# A nanobody against a Eubacteriales helix-turn-helix protein

A leucine sits where one of the target's helices gives way to a loop, offering a binder both a greasy side chain and an accessible backbone. The target is a helix-turn-helix domain-containing protein from Eubacteriales, possibly just one domain of it, and the binder is a nanobody.

Target sequence: MNDRIKELRSALGMNQTEFGKQIGIKQTTVAGYENGTRAPSDAVVLSICREFHVSEAWLRDGIEPMYVAMDDSDELNRIFEEIGASDDELIKAAIRVYWRLDEREKAAIGKLTSDLVAELDKKKNPGE

Starting nanobody: EVQLVESGGGLVQAGGSLRLSCVASGIPIGRDTLAWYRQPPGNERDWVATILGRRQWYADSVKGRFTVSRDNAKNTLYLQMNSLEPEDTATYYCWDQENKIWGQGTLVTVSS

All structures here are computed, and the effect of each change is inferred from a model's assessment of the interface, not from measurement. Numbering runs sequentially along each chain, without an antibody scheme.

The leucine is target Leu12, and the binder's Thr50 and Trp57, both in CDR2, start out against it. Binder framework residues Tyr37 and Trp47 cover the neighbouring target Gly13. Each variant is compared with the parent sequence, meaning the best design so far. Changes are always in the binder.

## CDR2 against target Leu12 and Tyr67

Does changing threonine 50 to isoleucine and arginine 54 to lysine reduce predicted binding? Yes, greatly, and the model cannot place the variant reliably. In the parent sequence, Thr50 rests on target Leu12 and hydrogen-bonds to its backbone, while Arg54, also in CDR2, only grazes target Arg78. Isoleucine has no hydroxyl for that bond, a plausible cause, though the two changes are not separated.

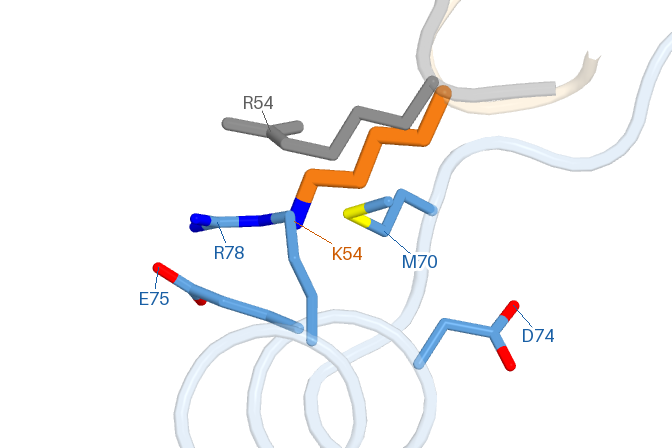
Arginine 54 to lysine, laid onto the earlier pose near target Met70, Glu75 and Arg78, with the old side chain gray, the new one orange and target residues blue. Throughout, dashed lines are the polar contacts of just the one model drawn; the text goes by what most predictions agree on, which may be fewer bonds.

If we change leucine 52 to arginine and glutamine 97 to asparagine, do we lose predicted affinity? No, we gain it, and this variant becomes the parent sequence. Arg52 keeps leucine's contact with target Tyr67 and adds a hydrogen bond to the backbone of target Phe52, although binder Trp57 loses one to the backbone of target Glu51. In CDR3, Asn97 lies against target Ala11 as glutamine did. Arginine's long stem and polar tip may suit this spot, but either change could contribute.

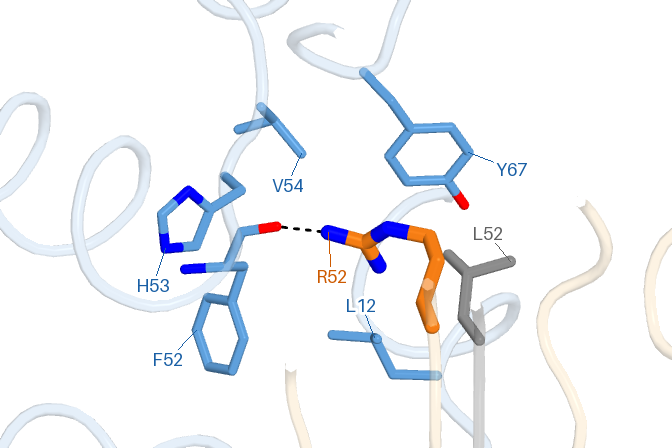
Leucine 52 to arginine, with target Phe52, His53 and Tyr67.

What is the expected affinity change when arginines 52 and 55 both become leucine? A decrease. The leucines still touch target Tyr67 and His53, respectively, but cannot make the arginines' hydrogen bonds to the target's Phe52 backbone and His53. Aliphatic contact alone seems a poor substitute in at least one of these CDR2 positions.

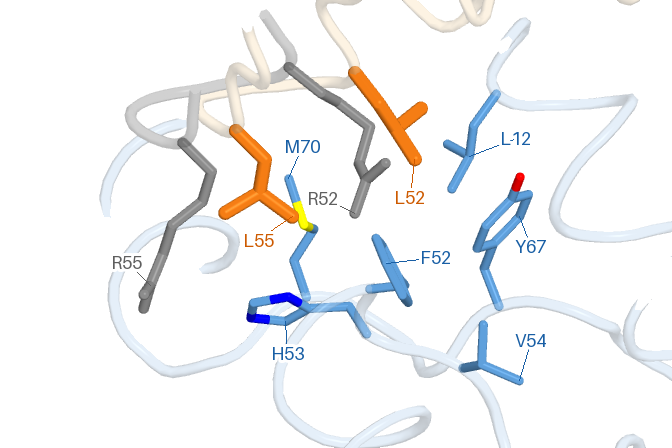
Arginines 52 and 55 to leucine, with target Phe52, His53 and Tyr67.

Does changing threonine 50 to arginine improve predicted binding, or is it a liability? It is a severe liability, leaving no dependable model of the complex. A long, charged side chain probably cannot fit where the compact threonine meets the backbone of target Leu12.

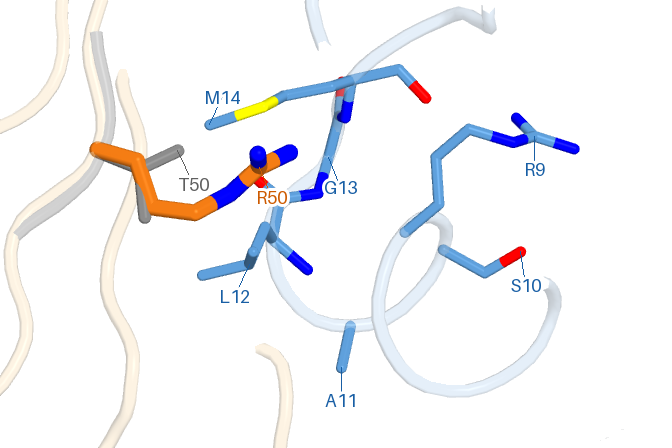
Threonine 50 to arginine, laid onto the earlier pose beside target Leu12, Gly13 and Met14.

Does changing arginine 52 to threonine compromise modelled binding relative to the parent sequence? Yes, it does. Threonine hardly reaches target Tyr67 and makes no bond to the target's Phe52 backbone. Binder Trp57 regains its backbone bond to target Glu51, which apparently does not make up for the shorter side chain.

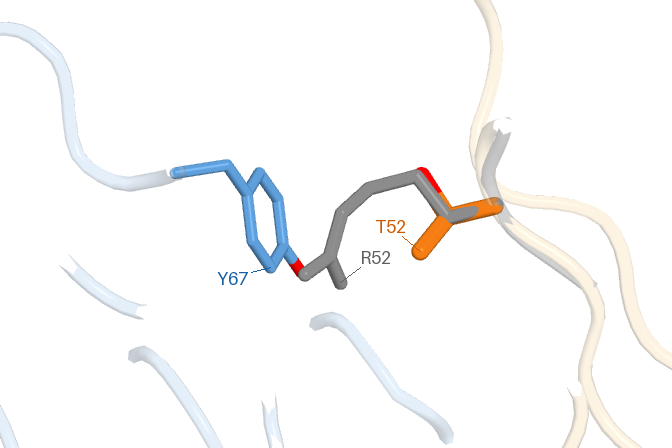
Arginine 52 to threonine beside target Tyr67, with the old binder laid onto the new pose.

## CDR1, CDR3 and the flanks of CDR2

How is predicted binding affected by changing threonine 33 to histidine and arginine 55 to serine? Very negatively. His33, in CDR1, keeps threonine's contact with target Leu12 and adds Tyr67, while Ser55 still hydrogen-bonds to target His53 but no longer lies against it. Elsewhere, binder Thr50 loses its packing on target Leu12, binder Arg52 and Tyr58 lose hydrogen bonds, and binder Arg70 approaches the similarly charged target Arg78. The bulkier histidine may disturb the fit, but its share is uncertain.

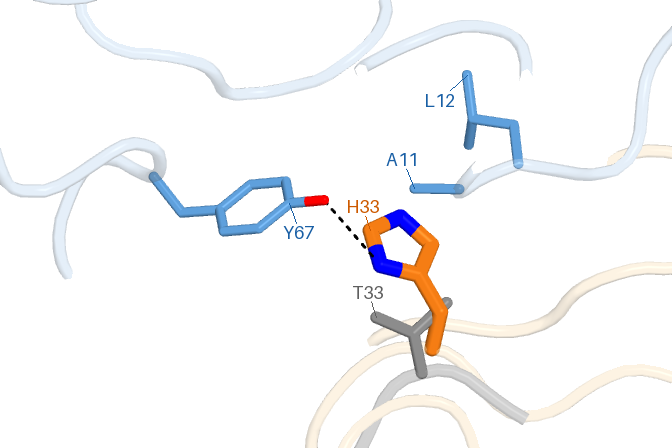
Threonine 33 to histidine near target Ala11, Leu12 and Tyr67, with the old binder laid onto the new pose.

Does changing threonine 33 to serine and glycine 53 to alanine reduce predicted binding? No, binding holds, and the parent sequence stays. The pose shifts, and Ser33 trades contact with target Leu12 for a hydrogen bond to the backbone of target Ala11. Neither residue at binder position 53 touches the target consistently. A small, neutral side chain appears acceptable at 33.

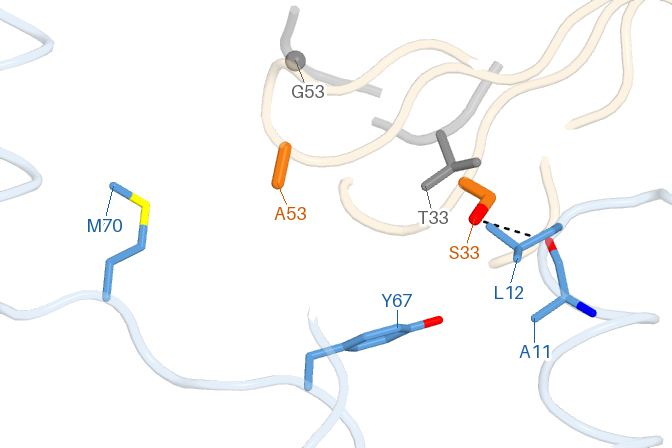
Threonine 33 to serine and glycine 53 to alanine, with target Ala11, Leu12 and Tyr67.

If we change tyrosine 58 and asparagine 97 both to aspartate, do we lose predicted affinity? Yes, it falls steeply, and the model finds no convincing arrangement. In the parent sequence, the backbone of Tyr58 hydrogen-bonds to target Gln22, and Asn97 touches target Ala11. New negative charges may be unwelcome near the target's Glu18 or its helix end at Ala11, but neither change is tested alone.

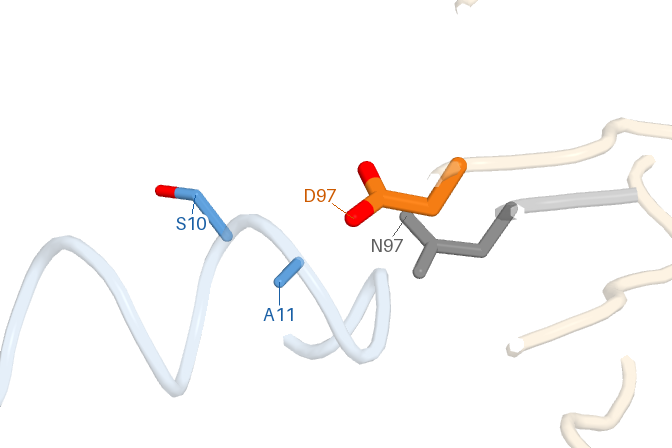
Asparagine 97 to aspartate, with target Ser10 and Ala11.

What is the expected affinity change for the alanine 59 to leucine variant? None to speak of, so it is not carried forward. Leucine, at the end of CDR2, rests on target Glu18, which alanine only brushes, while binder Arg52 loses its bond to the target's Phe52 backbone. A greasy contact with a charged residue may simply be worth little.

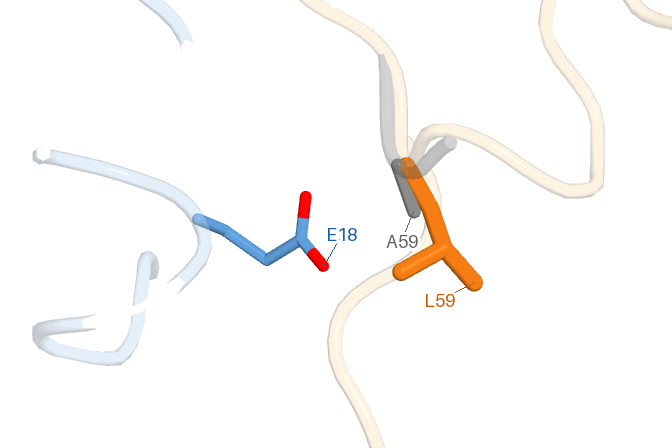
Alanine 59 to leucine beside target Glu18, with the old binder laid onto the new pose.

## Along CDR2 toward target Met70

Does changing threonine 50 to arginine and arginine 55 to glycine improve predicted binding, or is it a liability? It is a major liability, with no trustworthy pose. Glycine removes the side chain that meets target His53, but Arg50 alone already has a similar effect, so this says little about position 55.

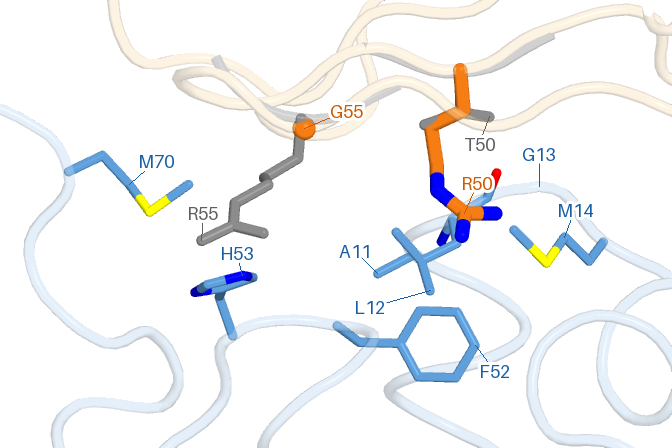
Threonine 50 to arginine and arginine 55 to glycine, laid onto the earlier pose near target Leu12 and His53.

Does changing arginine 52 to lysine compromise modelled binding relative to the parent sequence? Yes. Lysine keeps the positive charge and the contact with target Tyr67, but not the bond to the target's Phe52 backbone. Charge is evidently not enough, and arginine's flat, branched tip may fit better.

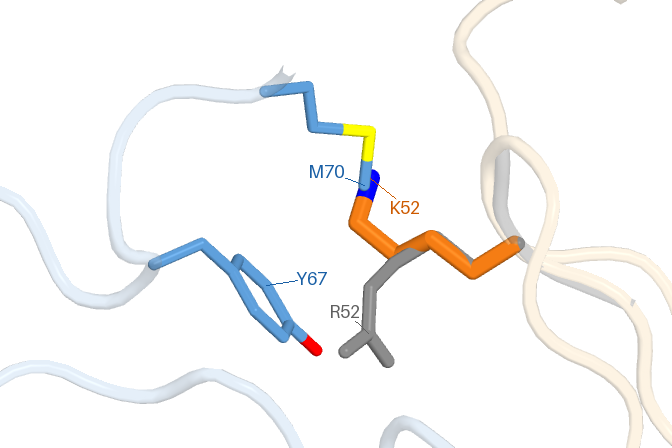
Arginine 52 to lysine near target Tyr67 and Met70, with the old binder laid onto the new pose.

How is predicted binding affected by changing glycine 53 to methionine and arginine 54 to tyrosine? Positively, and both changes enter the parent sequence. Arg54 has no lasting contact, whereas Tyr54 lies against target Met70 and Arg78, and binder Trp57 recovers its backbone bond to target Glu51. Aromatic rings pair well with both methionine and arginine, making tyrosine the likelier contributor. Met53, like glycine, has no consistent contact, but it could influence the loop's shape.

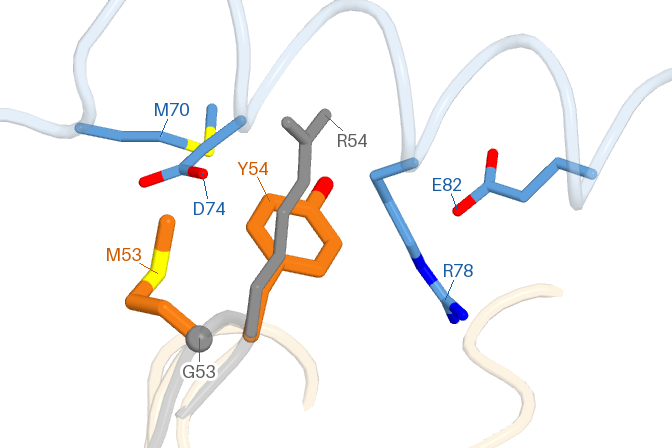
Arginine 54 to tyrosine and glycine 53 to methionine near target Met70 and Arg78, with the old binder laid onto the new pose.

## Around target Ala11 and Leu12

Does changing asparagine 97 to arginine reduce predicted binding? Yes, it does. Both side chains touch target Ala11, and binder Tyr54 even gains a contact with target Glu82. The contacts do not explain the loss.

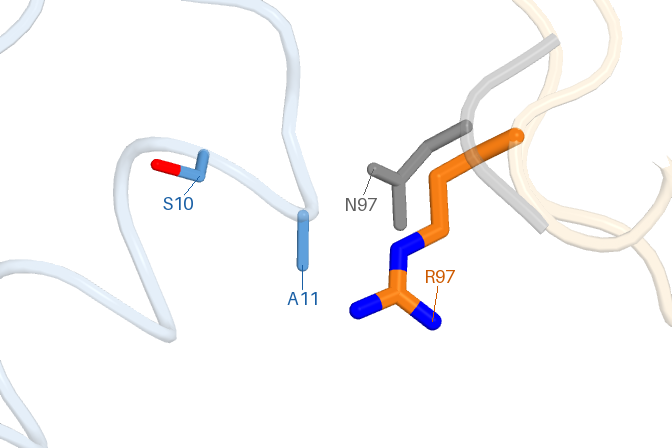
Asparagine 97 to arginine, with target Ser10 and Ala11.

If we change threonine 50 to valine, do we lose predicted affinity? Yes, a great deal. Valine has nearly the same shape and still touches target Leu12, but a methyl replaces the hydroxyl and the hydrogen bond disappears. Binder Trp47 picks up a bond to that same backbone, while binder Thr33 loses contact with the leucine. This is the clearest evidence that position 50 needs its hydroxyl, and it fits the isoleucine and arginine results.

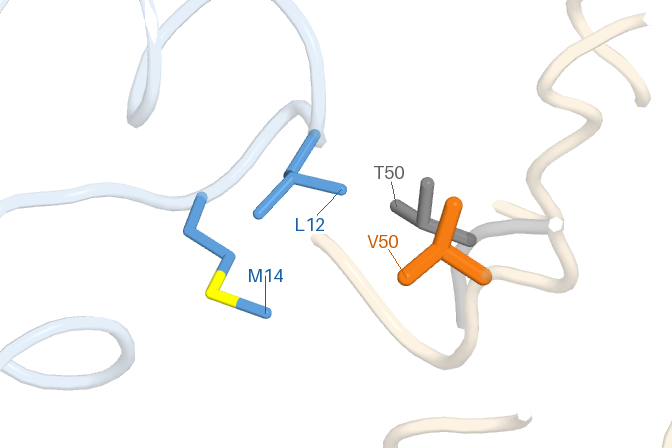
Threonine 50 to valine, with target Leu12 and Met14.

What is the expected affinity change for arginine 52 to valine together with tryptophan 95 to leucine? A decrease. Arg52, which in this parent sequence simply rests on target Tyr67, gives way to a valine that only skims target Leu12. Position 95, in CDR3, makes no regular contact either way. Binder Arg55 moves its hydrogen bond from target His53 to the Val68 backbone, and binder Asn97 swaps packing for bonds to the backbone of target Ser10 and Ala11. Lost reach at 52 is a likely cause, though Leu95 may matter too.

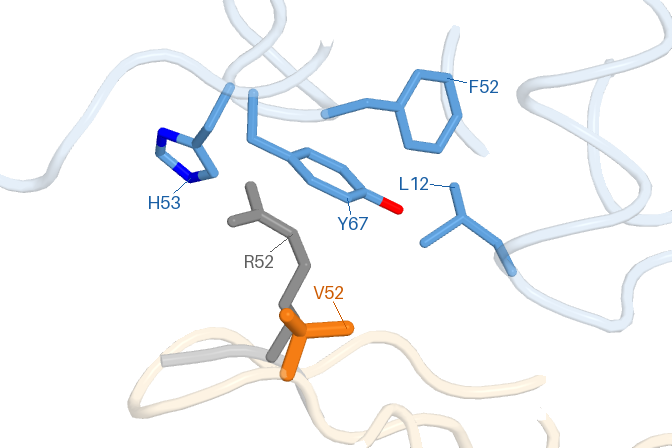
Arginine 52 to valine, with target Leu12, Phe52 and Tyr67.

Does changing threonine 33 to aspartate improve predicted binding, or is it a liability? It is a large liability. Aspartate hydrogen-bonds to target Tyr67 but gives up the contact with target Leu12. Binder Trp57 loses its backbone bond to target Glu51, and binder Asp60 comes close to the like charge of target Glu18. Since the serine variant gives up the same leucine contact without harm, placing a charge in this greasy spot is the more probable problem.

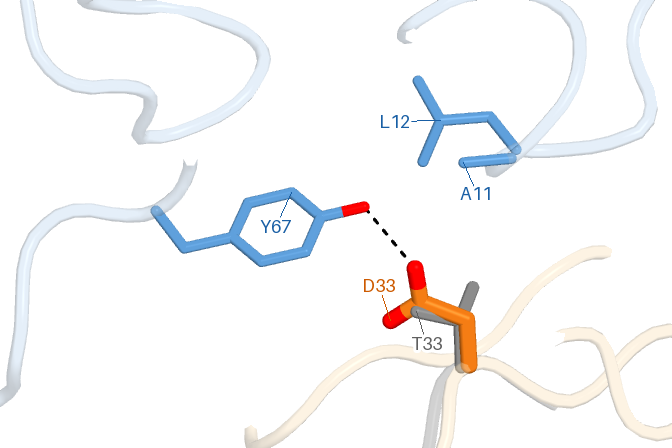
Threonine 33 to aspartate, with target Ala11, Leu12 and Tyr67.

## The patch around target His53 and Tyr67

Does changing arginine 55 to tyrosine compromise modelled binding relative to the parent sequence? No, it is an improvement, and the variant becomes the parent sequence. Tyrosine gives up the hydrogen bond to target His53, but stays against that residue and extends to target Met70. A broad ring spanning both seems more valuable than the bond, and leucine, serine and glycine offer no such surface.

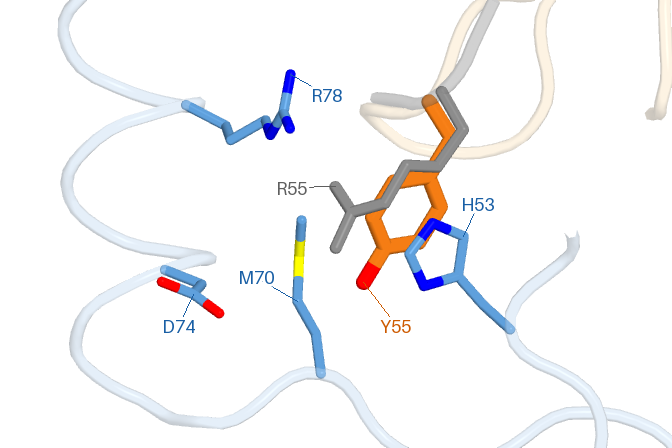
Arginine 55 to tyrosine, with target His53 and Met70.

How is predicted binding affected by changing arginine 52 to threonine, now with tyrosines at 54 and 55? Negatively, as before. Threonine leaves target Tyr67 and makes only glancing contact with target Leu12, while binder Tyr54 loses its contact with target Arg78. Arginine may help position the loop as well as reach across the interface.

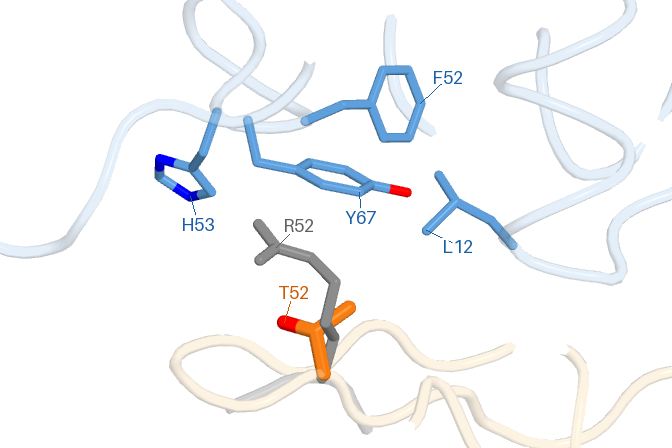
Arginine 52 to threonine, with target Leu12, Phe52 and Tyr67.

## The whole interface

The best design is the arginine 55 to tyrosine variant, which also carries Arg52, Met53, Tyr54 and Asn97. It is predicted to bind much better than the starting nanobody, though confidence in its modelled interface is only moderate.

Final nanobody: EVQLVESGGGLVQAGGSLRLSCVASGIPIGRDTLAWYRQPPGNERDWVATIRMYYQWYADSVKGRFTVSRDNAKNTLYLQMNSLEPEDTATYYCWDNENKIWGQGTLVTVSS

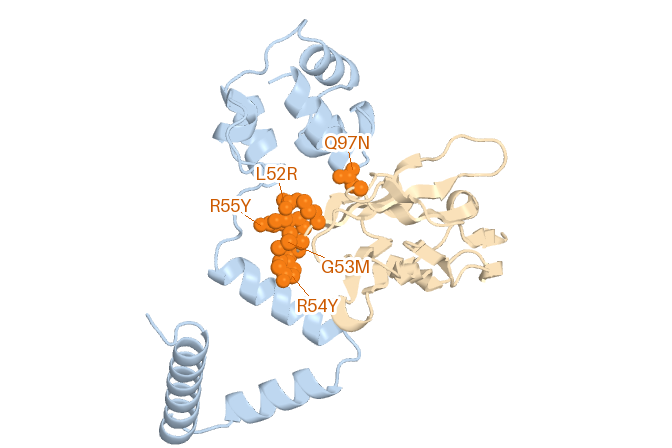
The final complex, with the target pale blue, the binder pale orange and side chains that differ from the start as orange spheres.

The predictions favor a binder built around target Leu12, with threonine at binder position 50 bonding to its backbone and a small, neutral residue at 33 beside it. Binder Trp57 covers target Leu12, Met14 and Phe52 and hydrogen-bonds to Glu51, while binder Tyr37 and Trp47 hold the target's Gly13 loop. These three aromatics are never varied, so their importance is inferred from contacts alone.

Along CDR2, the predictions favor arginine at 52 against target Tyr67, tyrosine at 55 across target His53 and Met70, and probably tyrosine at 54, which in the final model meets target Met70, Glu75, Arg78 and Ile79. They argue against losing the hydroxyl or adding bulk at 50, lysine or a short side chain at 52, aspartate at 33, arginine at 97, and paired aspartates at 58 and 97.